# A Helical Minibinder against Chlamydiia YbeY

An aspartate sits among the aromatic side chains of a β-strand surface in the endoribonuclease YbeY from Chlamydiia. That surface, a neighboring helix and acidic loops formed the site for a 93-residue minibinder. All structures and outcomes here are model predictions, unverified by experiment.

Target sequence: MIINVFDQQESLKFSLDQLDPLVEQVLQEENRTCDEVSVYFVDTPTISNLHLEYFDDGSTTDCISFPLDEEDDSPYRVLGDVFICPETAIHYAQAHNLDPYEEATLYLVHGLLHLMGYDDIEEEDQREMRQAEQRHMNRLKDLNLCLKPL

Starting binder: NDEYLEIYEELKEIYEKLAENASEEDARQLKKIRKLLKTAKVFFRLIDDDRLREAAKVIVRRVKHLVEQIDSDDDDLEEAIEELKEILERLAQ

The binder's second helix lay against target Leu50, Tyr54 and Phe83, while its third crossed Phe6, Glu36 and that aspartate, Asp81. Each candidate was made from and compared with the parent, the best design up to that point. All substitutions refer to the binder.

## Val42→Met/Phe43→Tyr

This candidate reduced predicted binding. In the parent's second helix, Val42 had rested on target Asn49, Leu50 and Glu53, and Phe43 on a patch including Phe6, Tyr40 and Phe83. The larger replacements may have crowded these surfaces, but the candidate could not be placed reliably.

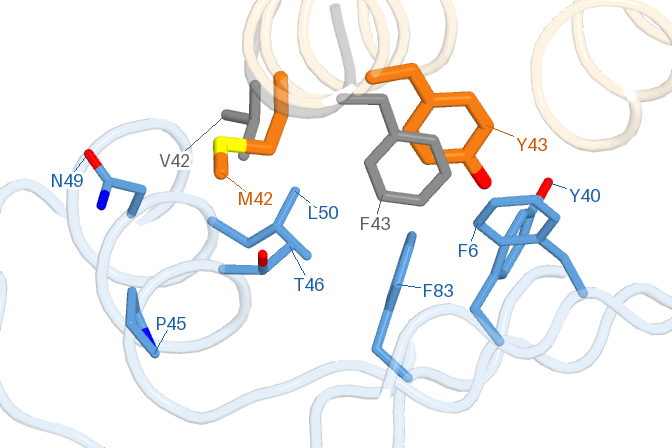
Phe43→Tyr/Val42→Met, overlaid on the parent's pose near Tyr40, Leu50 and Phe83, with old side chains gray, new ones orange and target residues blue. Only one of the repeated predictions is pictured each time, with dashes for its possible hydrogen bonds; the text goes by what most predictions agree on, which may be fewer bonds.

## Ile47→Gln/Arg62→Lys

Predicted affinity rose sharply, and both substitutions were carried forward. In the third helix, Lys62 kept arginine's salt bridge to target Asp81 and hydrogen bond to Ser38, though not its bridge to Glu36. In the preceding loop, Gln47 gave up isoleucine's packing on target Phe6 and Gln8. These contacts did not explain so large a gain.

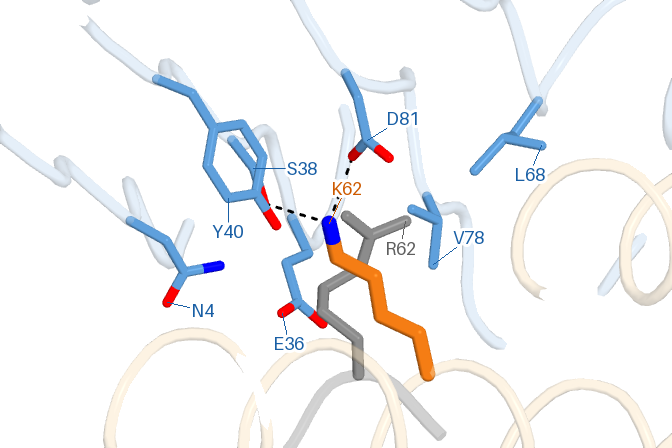
Arg62→Lys beside target Glu36, Ser38 and Asp81.

## Val42→Thr/Arg51→Tyr

The calculation strongly disfavored this pair. Thr42 lost valine's contact with target Glu53. Tyr51, in the third helix, lay against target Phe6, Asp7 and Gln8 but lacked arginine's hydrogen bonds and salt bridge to Glu10. Either change could have been responsible.

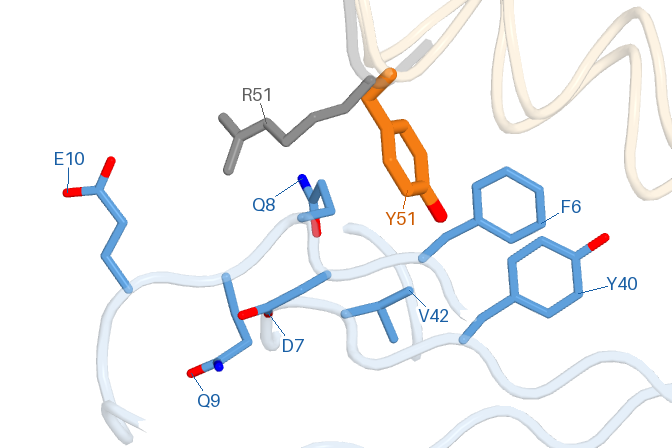
Arg51→Tyr near target Phe6, Asp7, Gln8 and Glu10.

## Lys32→Ile/Lys35→Val

The modelled interface deteriorated. Ile32, in the second helix, still touched target Leu68 but lost lysine's hydrogen bond there and its salt bridge to Asp72. Val35 met target Tyr54 and Phe66 without the former hydrogen bonds to Tyr54 and Pro67. The new packing apparently did not repay the combined polar losses.

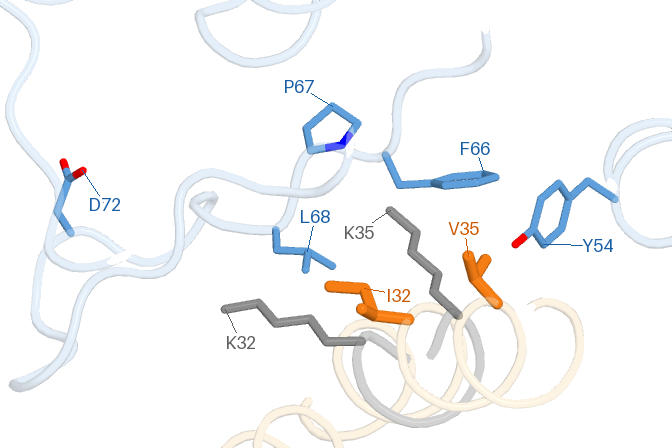
Lys35→Val/Lys32→Ile near target Tyr54, Phe66, Leu68 and Asp72.

## Lys35→Ile/Ala55→Pro

Predicted binding improved, and this candidate became the parent. Ile35 packed on target Tyr54 and Phe66 as valine had, but preserved the backbone hydrogen bond to Tyr54. Pro55, in the third helix, took over alanine's contact with target Phe6. Nonpolar side chains plausibly suited both aromatic surfaces, although neither substitution was tested alone.

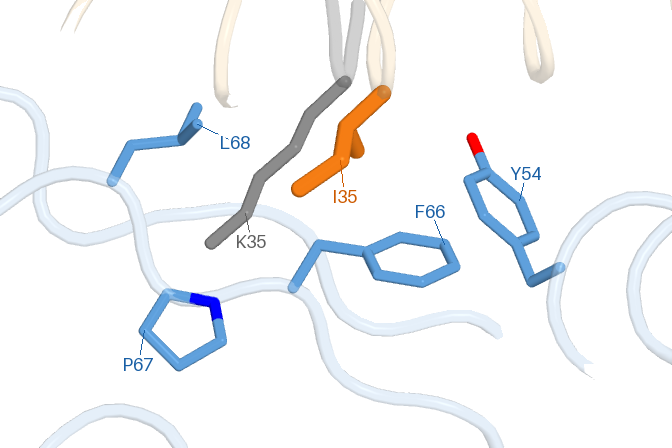
Lys35→Ile beside target Tyr54, Phe66 and Leu68.

## Arg45→Ala/Lys62→Asp

Predicted affinity fell steeply. Ala45 removed the second helix's hydrogen bond to target Asn49. Asp62 abandoned lysine's bonds to target Ser38 and Asp81 and brought a negative charge close to Glu36 and Asp81, making repulsion a likely contributor.

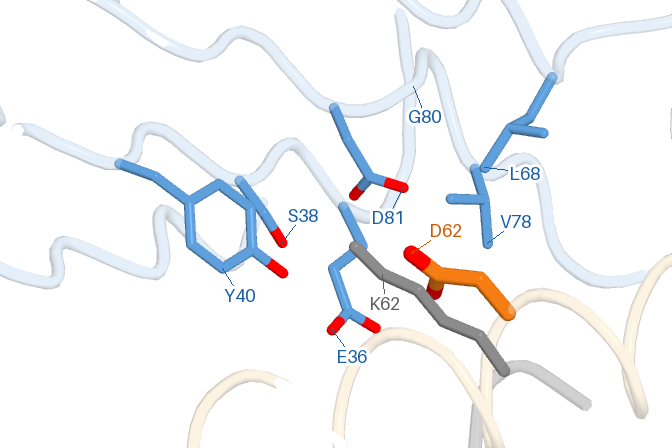
Lys62→Asp facing target Glu36, Ser38 and Asp81.

## Ile59→Asp/His65→Tyr

These third-helix substitutions were expected to reduce affinity greatly. Ile59 had only grazed target Tyr40, while His65 had packed against Tyr76 and hydrogen-bonded to its backbone. Burying an aspartate may have been costly, but no dependable pose emerged to support that idea.

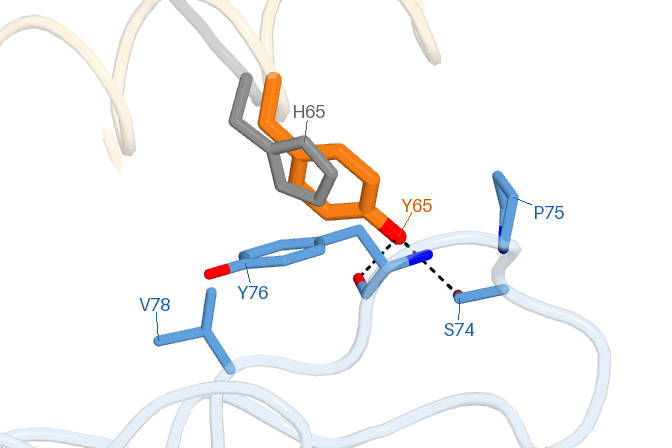
His65→Tyr near target Pro75, Tyr76 and Val78.

## Arg28→Ser/Phe43→Leu

The calculation favored this candidate, which replaced the parent. Ser28, in the second helix, lost arginine's salt bridge to target Glu71. Leu43 kept phenylalanine's packing on target Tyr40 and Phe83 but released Val42 and Thr46. Binder Lys32 gained a hydrogen bond to the target Glu70 backbone, and Leu46 met target Thr46, so the smaller side chains may have let the helix settle better.

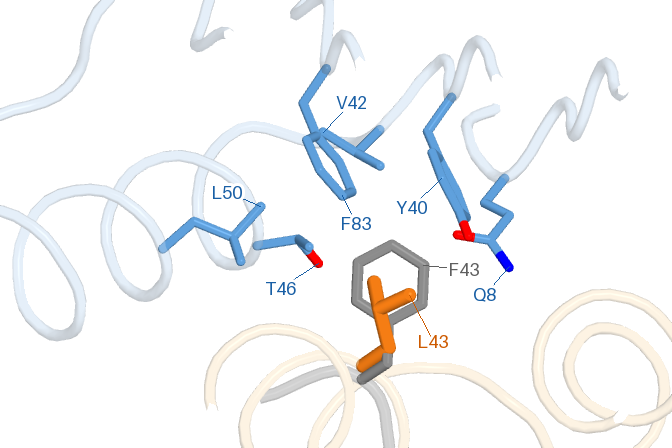
Phe43→Leu near target Tyr40, Thr46 and Phe83.

## Lys38→Leu/Lys41→Pro

Predicted binding was reduced. Both lysines had touched target Glu53, Lys41 through a salt bridge. Leu38 retained only the contact with target Tyr54, and Pro41 made no lasting contact. Proline, which lacks a backbone NH, may also have strained the second helix.

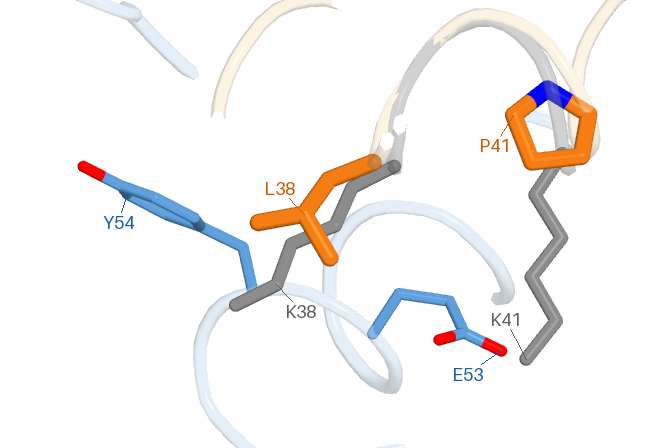
Lys38→Leu/Lys41→Pro opposite target Glu53 and Tyr54.

## Val42→Asn/Pro55→Asn/Lys62→Ser

The modelled interface deteriorated badly, leaving the binder's placement uncertain. Polar side chains replaced those that had packed on target Leu50 and Phe6, and serine could not supply the charge that had paired with Asp81. The individual costs could not be separated.

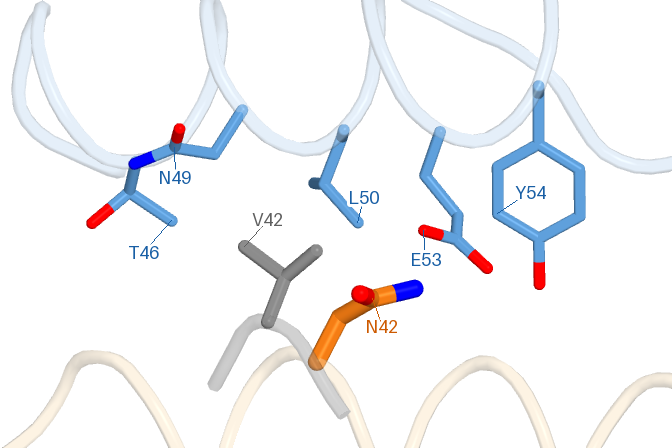
Val42→Asn near target Asn49, Leu50 and Glu53.

## Ser23→Gly/Arg51→Gln/Lys57→Met

Predicted binding was essentially unchanged, so the parent stayed. Positions 23 and 57 had no stable target contacts before or after. Gln51 kept the packing and its own backbone's hydrogen bond to target Gln8 but lost the Glu10 salt bridge, which therefore seemed dispensable here.

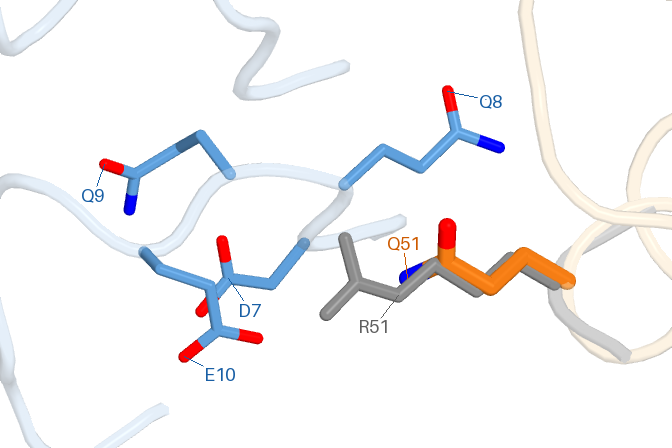
Arg51→Gln beside target Gln8 and Glu10.

## Arg51→Ile/Arg61→His

Predicted affinity dropped markedly. Ile51 packed on target Gln8 without arginine's hydrogen bonds or bridge to Glu10. His61, in the third helix, lost the salt bridge to target Glu36. Since glutamine had been tolerated at position 51, the missing Gln8 hydrogen bonding or Glu36 pairing was the likelier cause.

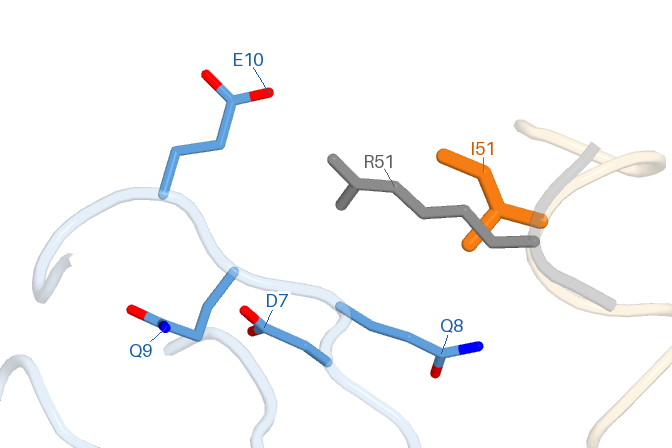
Arg51→Ile beside target Gln8 and Glu10.

## Val42→Glu/Arg51→Lys

This candidate was heavily disfavored by the calculation. Lys51 preserved the bridge to target Glu10 and a hydrogen bond to Gln8, though not the packing there. Glu42 lost valine's contact with target Leu50 and placed its carboxylate near Glu53, probably the more damaging change.

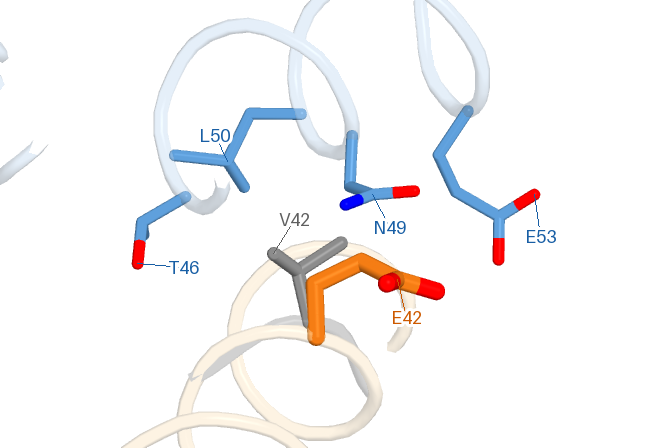
Val42→Glu near target Asn49, Leu50 and Glu53.

## Thr39→Ile/Arg53→Lys/Leu66→Phe

The modelled interface improved, and all three substitutions were retained. In the second helix, Thr39 had packed only on target Phe83, whereas Ile39 also reached Phe66 and Asp81. The binder's new Phe66, in the third helix, met target Leu68 and Val78, which leucine had not steadily touched. Position 53 remained out of contact, so broader nonpolar packing was the probable benefit.

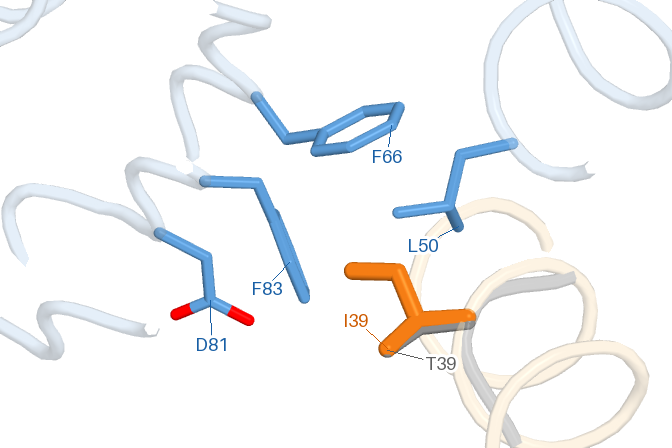
Thr39→Ile among target Phe66, Asp81 and Phe83.

## Lys32→Ser/Leu36→Met/Gln69→Gly

Predicted affinity held about level, and the parent was kept. Ser32 surrendered lysine's bonds to target Leu68, Glu70 and Asp72, while Met36, a helical turn away, packed more fully on Leu68 and perhaps compensated. Gly69 removed only glancing contacts with target Asp72 and Ser74.

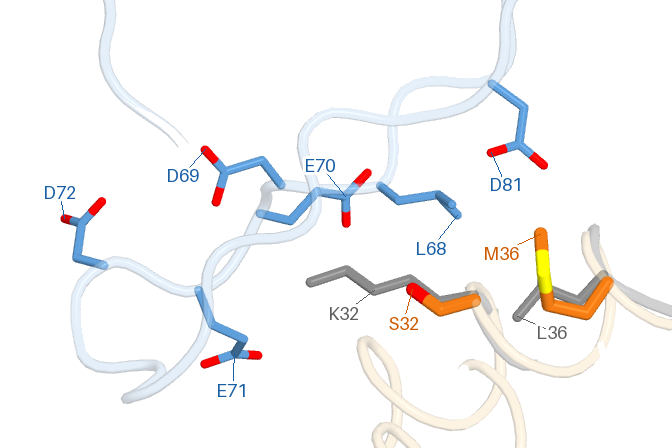
Lys32→Ser/Leu36→Met along the target loop from Leu68 to Asp72.

## Asn1→Ser/Ser23→Gly/Ile81→Val

The calculation was indifferent to this candidate, which was not adopted. The two loop positions and fourth-helix position 81 made no persistent target contact in either design.

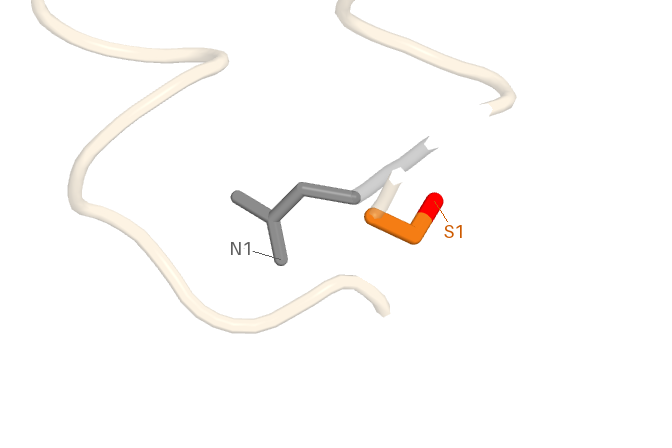
Asn1→Ser, with no target residue close enough to be drawn.

## Ile39→Leu/Glu54→Phe

Predicted binding was greatly reduced. Leu39 kept target Phe66 and Phe83 but exchanged Asp81 for Tyr54, and Phe54, in the third helix, packed on target Phe6, which glutamate had only brushed. Meanwhile, binder Leu43, Leu46 and Gln47 lost packing on target Tyr40, Asn49 and Gln8, respectively. The new contacts may have pushed the binder out of its earlier fit.

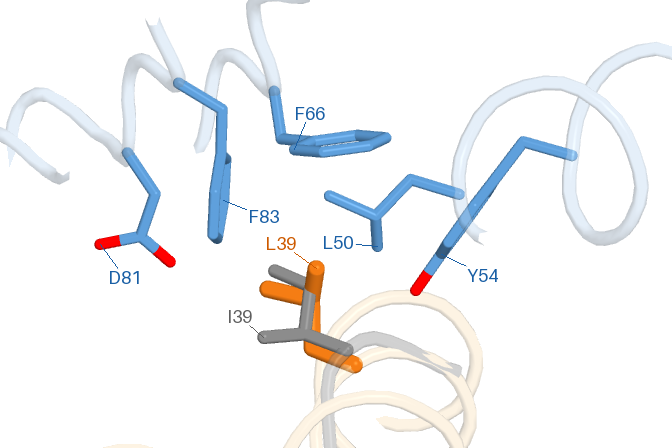
Ile39→Leu near target Tyr54, Phe66 and Phe83.

## What the Predictions Favored

The best design came from Thr39→Ile/Arg53→Lys/Leu66→Phe and also carried Arg28→Ser, Lys35→Ile, Phe43→Leu, Ile47→Gln, Ala55→Pro and Arg62→Lys. Its predicted binding far exceeded that of the starting design, and its interface was modelled with confidence.

Final binder: NDEYLEIYEELKEIYEKLAENASEEDASQLKKIRILLKIAKVLFRLQDDDRLKEPAKVIVRKVKHFVEQIDSDDDDLEEAIEELKEILERLAQ

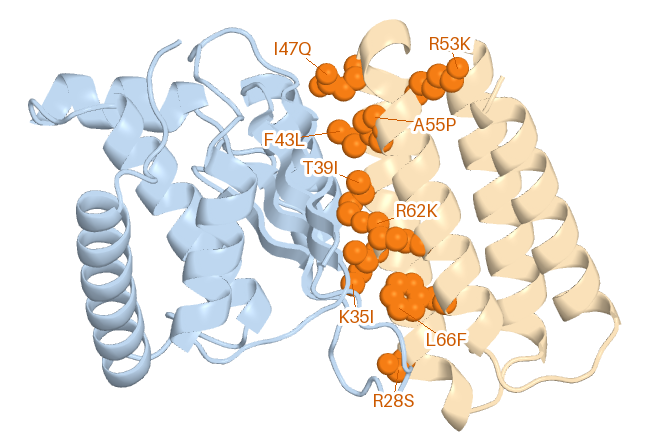
The final complex, with the target pale blue, the binder pale orange and side chains that differ from the start as orange spheres.

Because substitutions came in groups, preferences at single positions remained inferences. The predictions favored an aliphatic core on the second helix: Ile35, Ile39 and Leu43 against target Tyr54, Phe66, Phe83 and Tyr40, and compact Val42 against Leu50. On the third helix, they favored small, nonpolar Pro55 over target Phe6 and an aromatic ring at position 66 against Leu68 and Val78.

Around this core, the favored designs placed Lys41 by target Glu53, Arg61 by Glu36 and Lys62 by Asp81, with arginine or glutamine at position 51 hydrogen-bonding to Gln8. The calculation disfavored candidates with acids at positions 42, 59 or 62, any tested replacement of Val42, proline at 41, or tyrosine or isoleucine at 51. Extra hydrophobic contact was no advantage in the model when existing packing or polar bonds were lost with it.